The starting design is an antibody Fv directed at a phage ABA sandwich domain-containing protein from Burkholderiales.

Target: MSAPTDRELLELAAKAVGIVGEYRTAHQAYGDQFVDGIDTGARFWWNPLADVGDRYRLAQTLGMNIDFADCFVWKRTPTGVIQEFWGADYAGDDDAHAIVRLAAEIGLTQ

Starting design: VH: QVQLVQSGAEVKKPGASVKVSCKASGYTITFFNLHWVRQAPGQGLEWIGKIYLTFEEAHFNQKFEDRATLTVDRSTSTVYMELSSLRSEDTAVYYCAKSSKTRILYWGQGTTVTVSS VL: DIQMTQSPSSLSASVGDRVTITCRTSGNAKRRLAWYQQKPGKAPKLLIYNADKLEDAVPSRFSGSGSGTDYTLTISSLQPEDFATYYCQHRLSSRTTFGGGTKVEIK

Structure prediction before any mutation:
Amino acid sequence: MSAPTDRELLELAAKAVGIVGEYRTAHQAYGDQFVDGIDTGARFWWNPLADVGDRYRLAQTLGMNIDFADCFVWKRTPTGVIQEFWGADYAGDDDAHAIVRLAAEIGLTQ
Amino acid sequence: QVQLVQSGAEVKKPGASVKVSCKASGYTITFFNLHWVRQAPGQGLEWIGKIYLTFEEAHFNQKFEDRATLTVDRSTSTVYMELSSLRSEDTAVYYCAKSSKTRILYWGQGTTVTVSS
Amino acid sequence: DIQMTQSPSSLSASVGDRVTITCRTSGNAKRRLAWYQQKPGKAPKLLIYNADKLEDAVPSRFSGSGSGTDYTLTISSLQPEDFATYYCQHRLSSRTTFGGGTKVEIK
Repeated sequence: MSAPTDRELLELAAKAVGIVGEYRTAHQAYGDQFVDGIDTGARFWWNPLADVGDRYRLAQTLGMNIDFADCFVWKRTPTGVIQEFWGADYAGDDDAHAIVRLAAEIGLTQ
Repeated sequence: QVQLVQSGAEVKKPGASVKVSCKASGYTITFFNLHWVRQAPGQGLEWIGKIYLTFEEAHFNQKFEDRATLTVDRSTSTVYMELSSLRSEDTAVYYCAKSSKTRILYWGQGTTVTVSS
Repeated sequence: DIQMTQSPSSLSASVGDRVTITCRTSGNAKRRLAWYQQKPGKAPKLLIYNADKLEDAVPSRFSGSGSGTDYTLTISSLQPEDFATYYCQHRLSSRTTFGGGTKVEIK
């Protein structure tokens, strides 16, 4: 079993928050797009791995608890079980991947 | 009340493989990760690896990467650790253990694996 | 992977003694370090996490400290039930490491 790709993470995270759009790479783009992401029809493609604003809104929408010191994110499921991901375990001290991976897990269970 | 119940003791010959199970019990339990740790007689704790439940994504101590496999059966809430090409120095008690937040908190009872000629 | 050097490997002490065990890491552990107690024939028991946080129901005579590469477990007044082997554990990235252990024996 290999780690999920950034595309897989973004598609599942988008599912978790009801964002609809097609994943595009920068070399497939027309216009001013600078990073890969989900093309929602907006001026900039959605990518919480690259964009702090997209990431903050993703975490806020899903009600995540974030411990920046320990690179640890979590939330309670409706049954009270803690869904958690330790970002330092996957990409070093990469809070972007910790947040997006937890969102992707939520999307996968929907 | 998380409980981790492991399969029974195993006796193996050198060169064989062993597959140890670890069943989580309780009502609705979802694991983000489950660790495997072993302890040879009279020796310290040695981390083997862990598996993230969501993507069945395994990470290993470099020492075991070529011989260890971690899998999960979600329908039975059971994680498996398989160690191949067994040697006498693989004789140990094998523990599964679950993290809660940032620490390993819940341990199985251990499974004794004996490798002898 | 960060290497862990735990010292001493063993020590002898009397009930009531103050005991100090150290764990040195090869790189900055960022206080992502835990301490475990293990008695013969039993699974390890968590004492301290994140360098200095006491786990629930663990007696207050246990304490942890440290930062960077140097971490310490202290037992302020050793009790008969504290004779055991103690392990530090570092977690960083996708991997984790245990120290070699410190056996605390009755003098």

Numbering runs sequentially along each chain. Binder residues are marked HC (heavy chain) or LC (light chain), and unmarked residues are the target's. All structures and outcomes here are computed, so real binding may differ.

CDR-H2 lies against the target's N-terminus, its C-terminal helix and D89. CDR-H3 rests on the strands carrying F72 and W86, and the light chain reaches the region around D70 and D93. This design is the first baseline.

Problem: HC S100 grazes E84, and LC S94 shares a backbone hydrogen bond with D89. What does HC S100P + LC S94N do?

Solution: The pair is predicted to be tolerated, and the baseline stays. The proline still grazes E84, while the asparagine packs against D89, perhaps offsetting the lost bond.

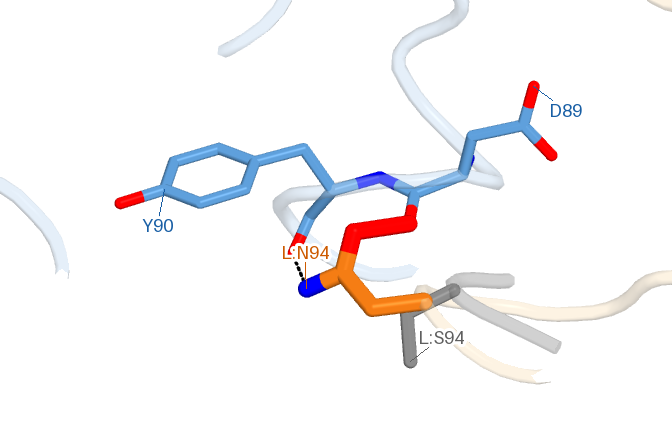
LC S94N near D89 and Y90, with the old side chain gray, the new one orange and target residues blue. The close-ups each come from a single predicted structure, whose polar contacts are dashed; the text goes by what most predictions agree on, which may be fewer bonds.

Problem: LC R32, in CDR-L1, pairs with D93, packs on W86 and hydrogen-bonds to the A69 backbone. How does LC R32T fare?

Solution: Predicted affinity is about unchanged, so the baseline stands. Threonine only brushes A91 and the pose shifts. New contacts with D70 and F85 may compensate for those lost.

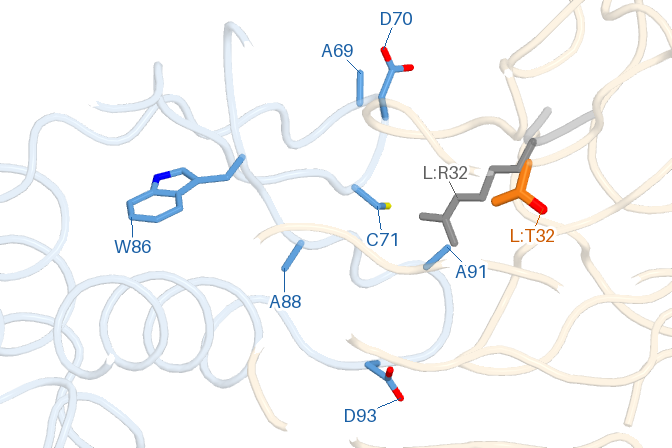
LC R32T with A69, W86, A91 and D93.

Problem: HC T54 touches E105 and L108, HC E57 touches A3 and pairs with R101, and LC S93 bonds to the A88 backbone. What follows from HC T54K + HC E57L + LC S93Y?

Solution: The design is predicted to be severely damaging and is dropped. It has no reliable placement on the target. Losing the R101 salt bridge may contribute, but the substitutions cannot be separated.

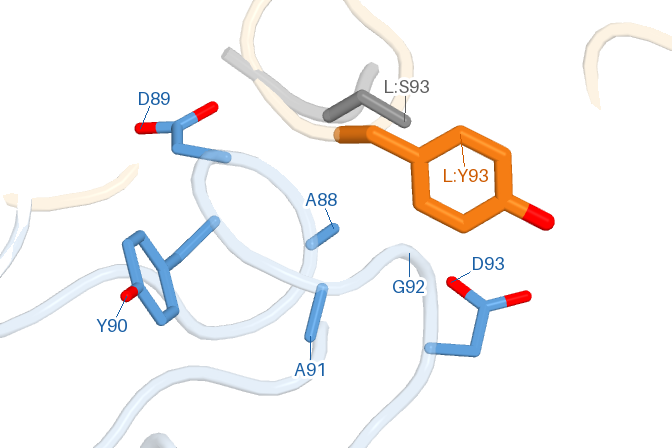
LC S93Y laid onto the earlier pose, near A88, D89 and D93.

Problem: HC T30 skims V81, and HC H59 has no consistent contact. What about HC T30N + HC H59R?

Solution: The predicted effect is neutral, and neither is kept. The arginine hydrogen-bonds to the D89 backbone, but LC S93 loses its bond to A88, possibly an even trade. The asparagine finds no partner.

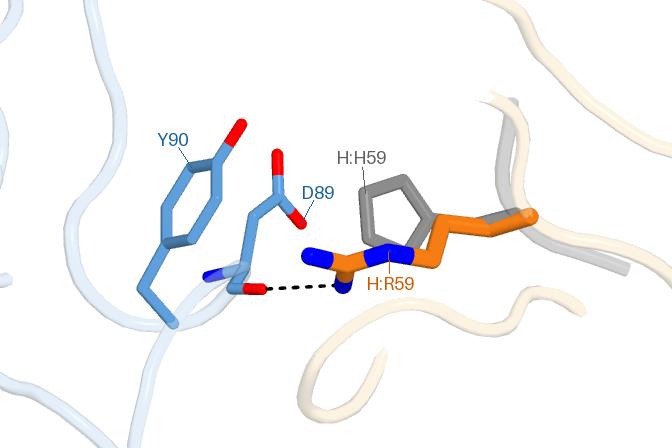
HC H59R beside D89 and Y90.

Problem: HC T28 grazes V81, HC E57 pairs with R101, and LC R32 contacts A69, W86 and D93. How does HC T28V + HC E57S + LC R32Y compare?

Solution: It is computed to be unfavorable and is set aside. The pose becomes uncertain. Because threonine was tolerated at LC 32, the lost glutamate is a likelier suspect than the lost arginine, though tyrosine's bulk could also matter.

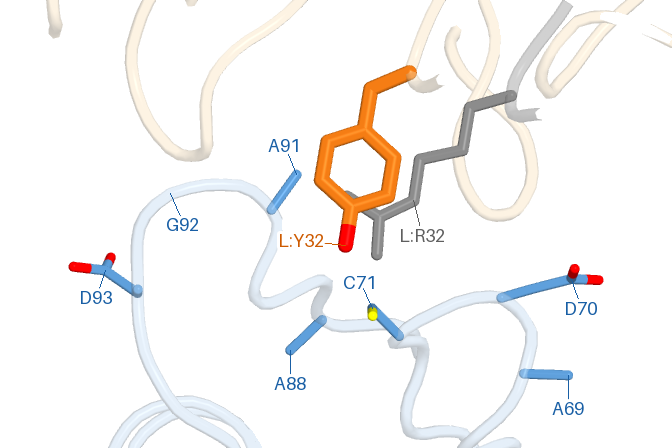
LC R32Y near A69, D70 and D93.

Problem: HC F31 has no lasting contact, HC T54 touches E105 and L108, and HC K101 packs on F72 while its backbone bonds to E84. What does HC F31H + HC T54V + HC K101L do?

Solution: Predicted affinity increases, and this becomes the baseline. Histidine reaches T77, Q83 and T109, valine adds T109, and leucine adds W74 and I82, a hydrophobic patch that plausibly suits it better than lysine. HC Y52 gains a bond to the W86 backbone, while the light chain's D93 salt bridges disappear. The credit belongs to the group.

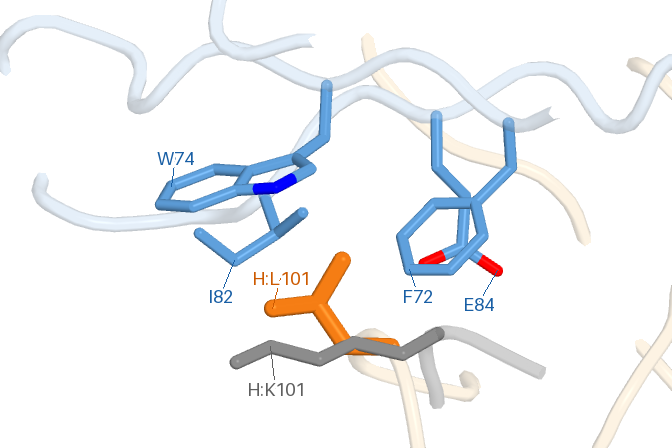
HC K101L with F72, W74, I82 and E84.

Problem: LC K30 now lacks a partner, and LC S94 packs on and hydrogen-bonds to D89. What is expected of LC K30L + LC S94Y?

Solution: The predicted effect is negative, so both are discarded. Leucine makes no steady contact, and tyrosine leaves D89 for A88 and a hydrogen bond to R101. The D89 contact may have been worth more.

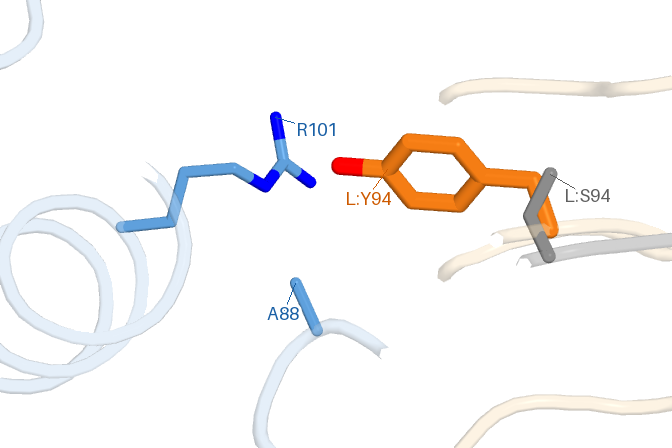
LC S94Y with A88 and R101, the old binder laid onto the new pose.

Problem: HC E57 pairs with R101, while HC H59 and LC S94 touch D89. What happens with HC E57R + HC H59M + LC S94I?

Solution: Predicted affinity decreases sharply, and the baseline holds. No dependable pose emerges. Arginine facing R101 could turn attraction into repulsion, although both neighbors of D89 change too.

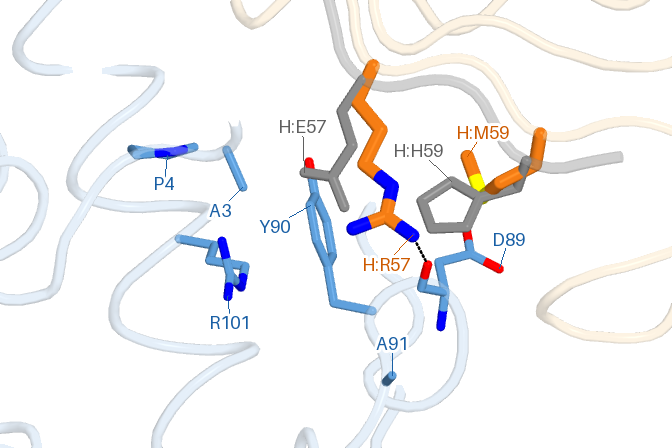
HC E57R + HC H59M near A3, D89, Y90 and R101.

Problem: HC E57 still touches A3 and pairs with R101. What does HC E57P do alone?

Solution: It is predicted to diminish binding greatly and is rejected. The binder has no clear pose, so this position matters by itself. Proline removes the charge and may also distort CDR-H2.

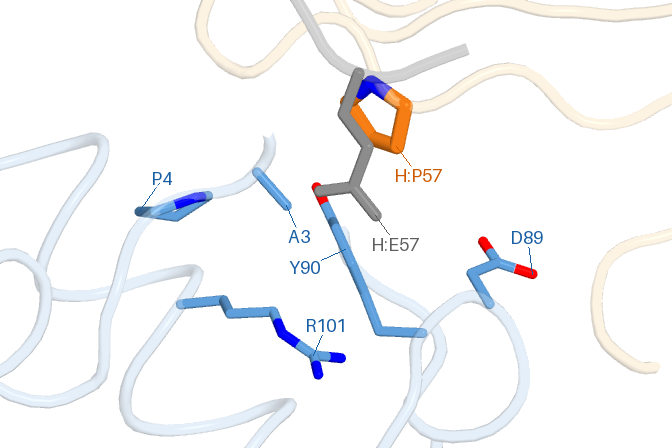
HC E57P near A3, Y90 and R101.

Problem: HC T102, in CDR-H3, has no steady contact in this baseline. How does HC T102R fare?

Solution: The substitution is predicted to boost binding and joins the baseline. Arginine forms salt bridges with D67 and D70 and packs on F72 and W86. Its long stem and positive tip appear well matched to aromatic rings bordered by acids.

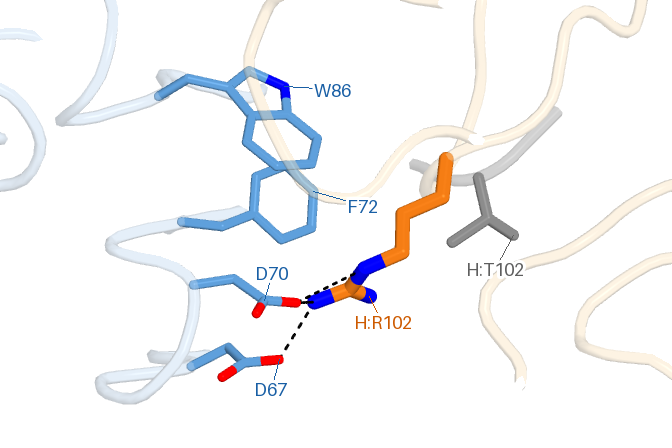
HC T102R with D67, D70, F72 and W86.

Problem: HC L101 packs on F72, W74 and I82, and LC R32 now pairs with D70. What follows from HC L101I + LC R32V?

Solution: This pair is computed to be unfavorable and is not retained. Isoleucine, branched nearer the backbone, misses F72. Valine gives up the salt bridge, and LC R91 leaves W86. Any of these losses could be responsible.

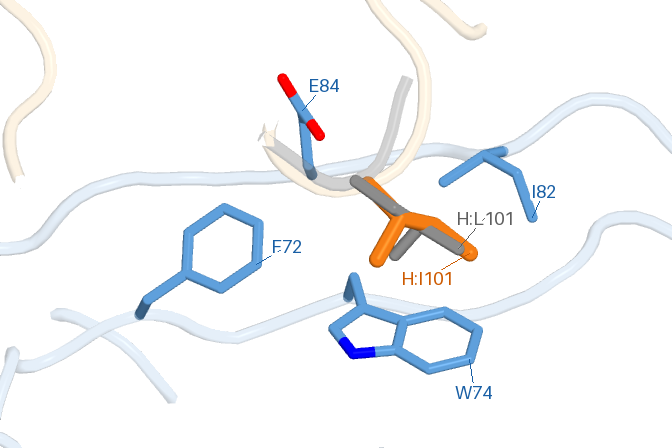
HC L101I with F72, W74, I82 and E84.

Problem: HC Y52 packs on F85 and D89 and hydrogen-bonds to D89 and the W86 backbone. What about HC Y52V?

Solution: The predicted effect is strongly negative, and tyrosine stays. Valine merely brushes F85 and R101, apparently too short for the packing and lacking a hydroxyl for hydrogen bonding.

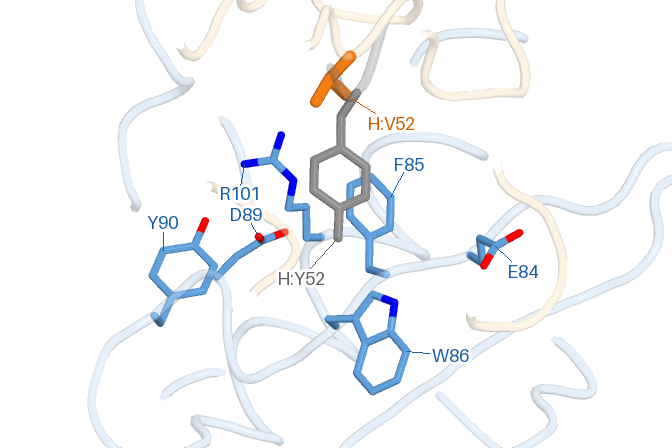
HC Y52V near F85, W86, D89 and R101.

Problem: HC Y27 rests on V81, and HC E57 touches A3 and pairs with R101. How does HC Y27G + HC E57L compare?

Solution: The design is predicted to be highly damaging and is abandoned. Glycine loses V81, and HC L101 slips off F72. The new leucine packs on A3 and Y90 but cannot pair with R101, which again suggests that the charge matters, though glycine may share the blame.

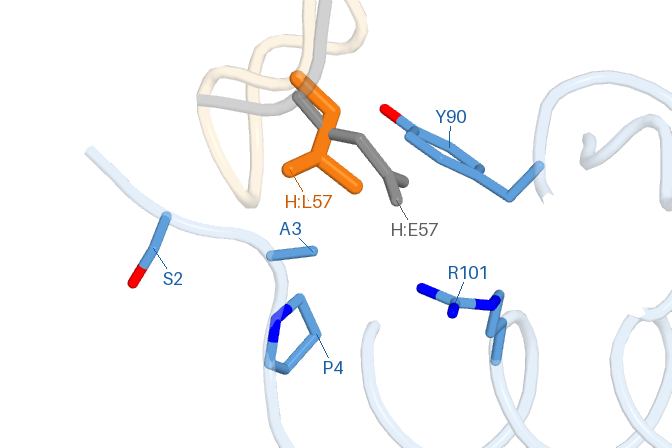
HC E57L with A3, Y90 and R101.

Problem: In CDR-L3, LC R91 packs on W86 and LC S94 on D89. What does LC R91V + LC S94N do?

Solution: Both together are predicted to be tolerated, leaving the baseline as it is. Valine keeps W86, while asparagine loses D89. New packing on A88 and D89, chiefly by LC L92, may balance the heavy chain's lost contacts with D89 and W74.

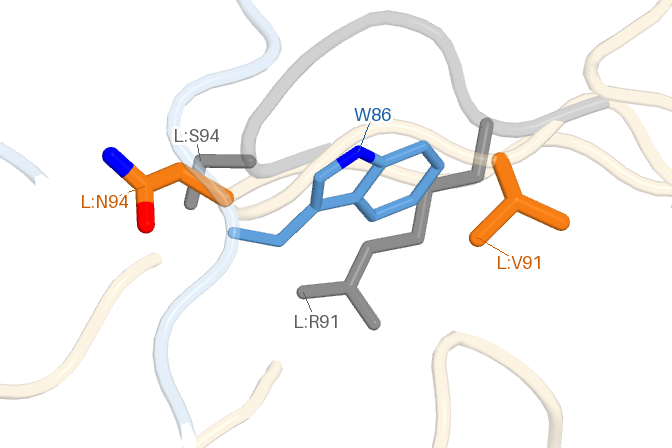
LC R91V + LC S94N with W86, the old binder laid onto the new pose.

Problem: HC F55 sits among P4, F85, R101, A104 and E105. What is expected of HC F55V?

Solution: Predicted affinity decreases steeply, so phenylalanine remains. The model cannot place the binder with confidence. Valine is also hydrophobic, which suggests that this pocket needs the ring's size and shape.

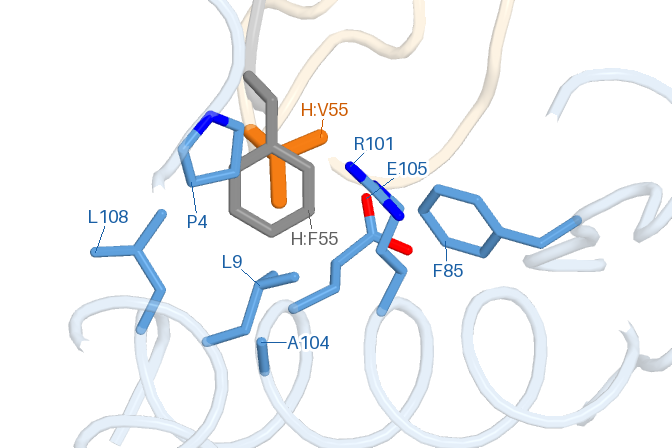
HC F55V near P4, F85, R101, A104 and E105.

Problem: HC N33 grazes E84, and HC K98 has no regular target contact. What happens with HC N33R + HC K98R?

Solution: The pair is predicted to diminish binding and is left behind. HC R33 only grazes E84, forming no salt bridge, and HC R98 stays out of contact. The contacts do not explain the decline.

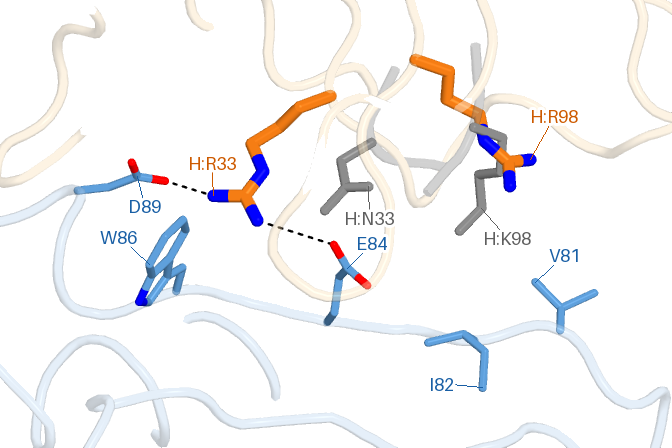
HC N33R + HC K98R near I82, E84 and W86.

Problem: HC E56 packs on M1. How does HC E56M fare?

Solution: It is computed to be unfavorable, and glutamate is kept. Methionine still touches M1, but HC H31 loses a hydrogen bond to Q83. An acid may better suit the target's N-terminus, though the evidence is thin.

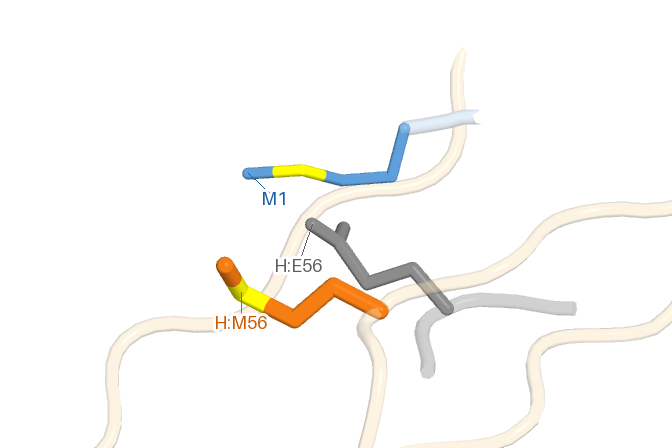
HC E56M beside M1.

Problem: HC T30 skims E105 and T109, and HC S100 skims I82 and E84. What does HC T30I + HC S100D do?

Solution: The design is predicted to be advantageous and becomes the baseline. Isoleucine packs on T109 and aspartate on I82. HC H31, HC E57 and HC H59 add packing on E105, R101 and Y90 respectively, while LC R91 leaves W86. A snugger overall fit is a plausible cause, but neither substitution is isolated.

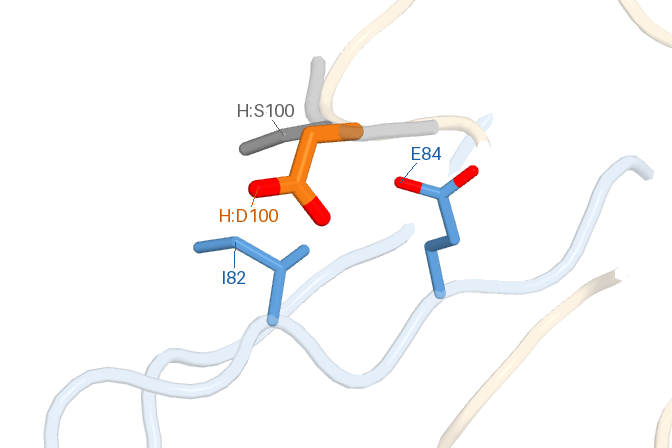
HC S100D with I82 and E84.

That design is the best overall, with a confidently modelled interface and predicted binding far above the start. It carries HC T30I + HC F31H + HC T54V + HC S100D + HC K101L + HC T102R and an unchanged light chain.

Final design: VH: QVQLVQSGAEVKKPGASVKVSCKASGYTIIHFNLHWVRQAPGQGLEWIGKIYLVFEEAHFNQKFEDRATLTVDRSTSTVYMELSSLRSEDTAVYYCAKSDLRRILYWGQGTTVTVSS VL: DIQMTQSPSSLSASVGDRVTITCRTSGNAKRRLAWYQQKPGKAPKLLIYNADKLEDAVPSRFSGSGSGTDYTLTISSLQPEDFATYYCQHRLSSRTTFGGGTKVEIK

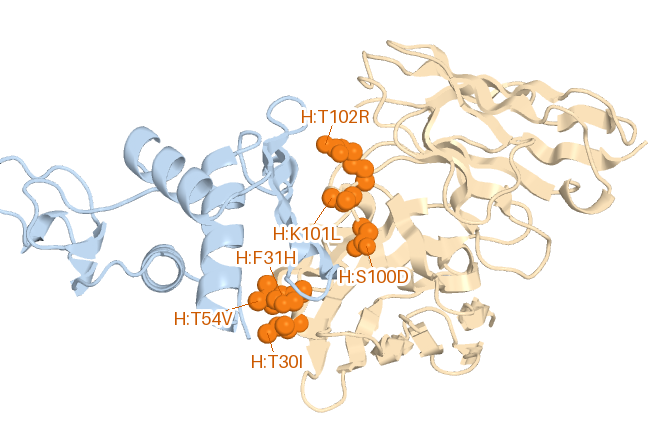
The final complex, with the target pale blue, the binder pale orange and side chains that differ from the start as orange spheres.

The predictions favor an interface carried by CDR-H2 and CDR-H3. The clearest preferences are tyrosine at HC 52 for F85, W86 and D89, a large aromatic at HC 55 between P4 and the C-terminal helix, and glutamate at HC 57 opposite R101. Arginine at HC 102 serves both D67 and D70 and the neighboring rings, and glutamate is preferred to methionine at HC 56.

Leucine at HC 101 on F72, W74 and I82 is supported only as part of a group, as are HC I30, HC H31 and HC V54 along the helix and HC D100 beside I82. The light chain looks more forgiving, although designs with tyrosine or isoleucine at LC 94, or tyrosine at LC 93, score lower in predicted binding. Above all, the predictions argue against shrinking the CDR-H2 aromatics or giving up the acid that faces R101.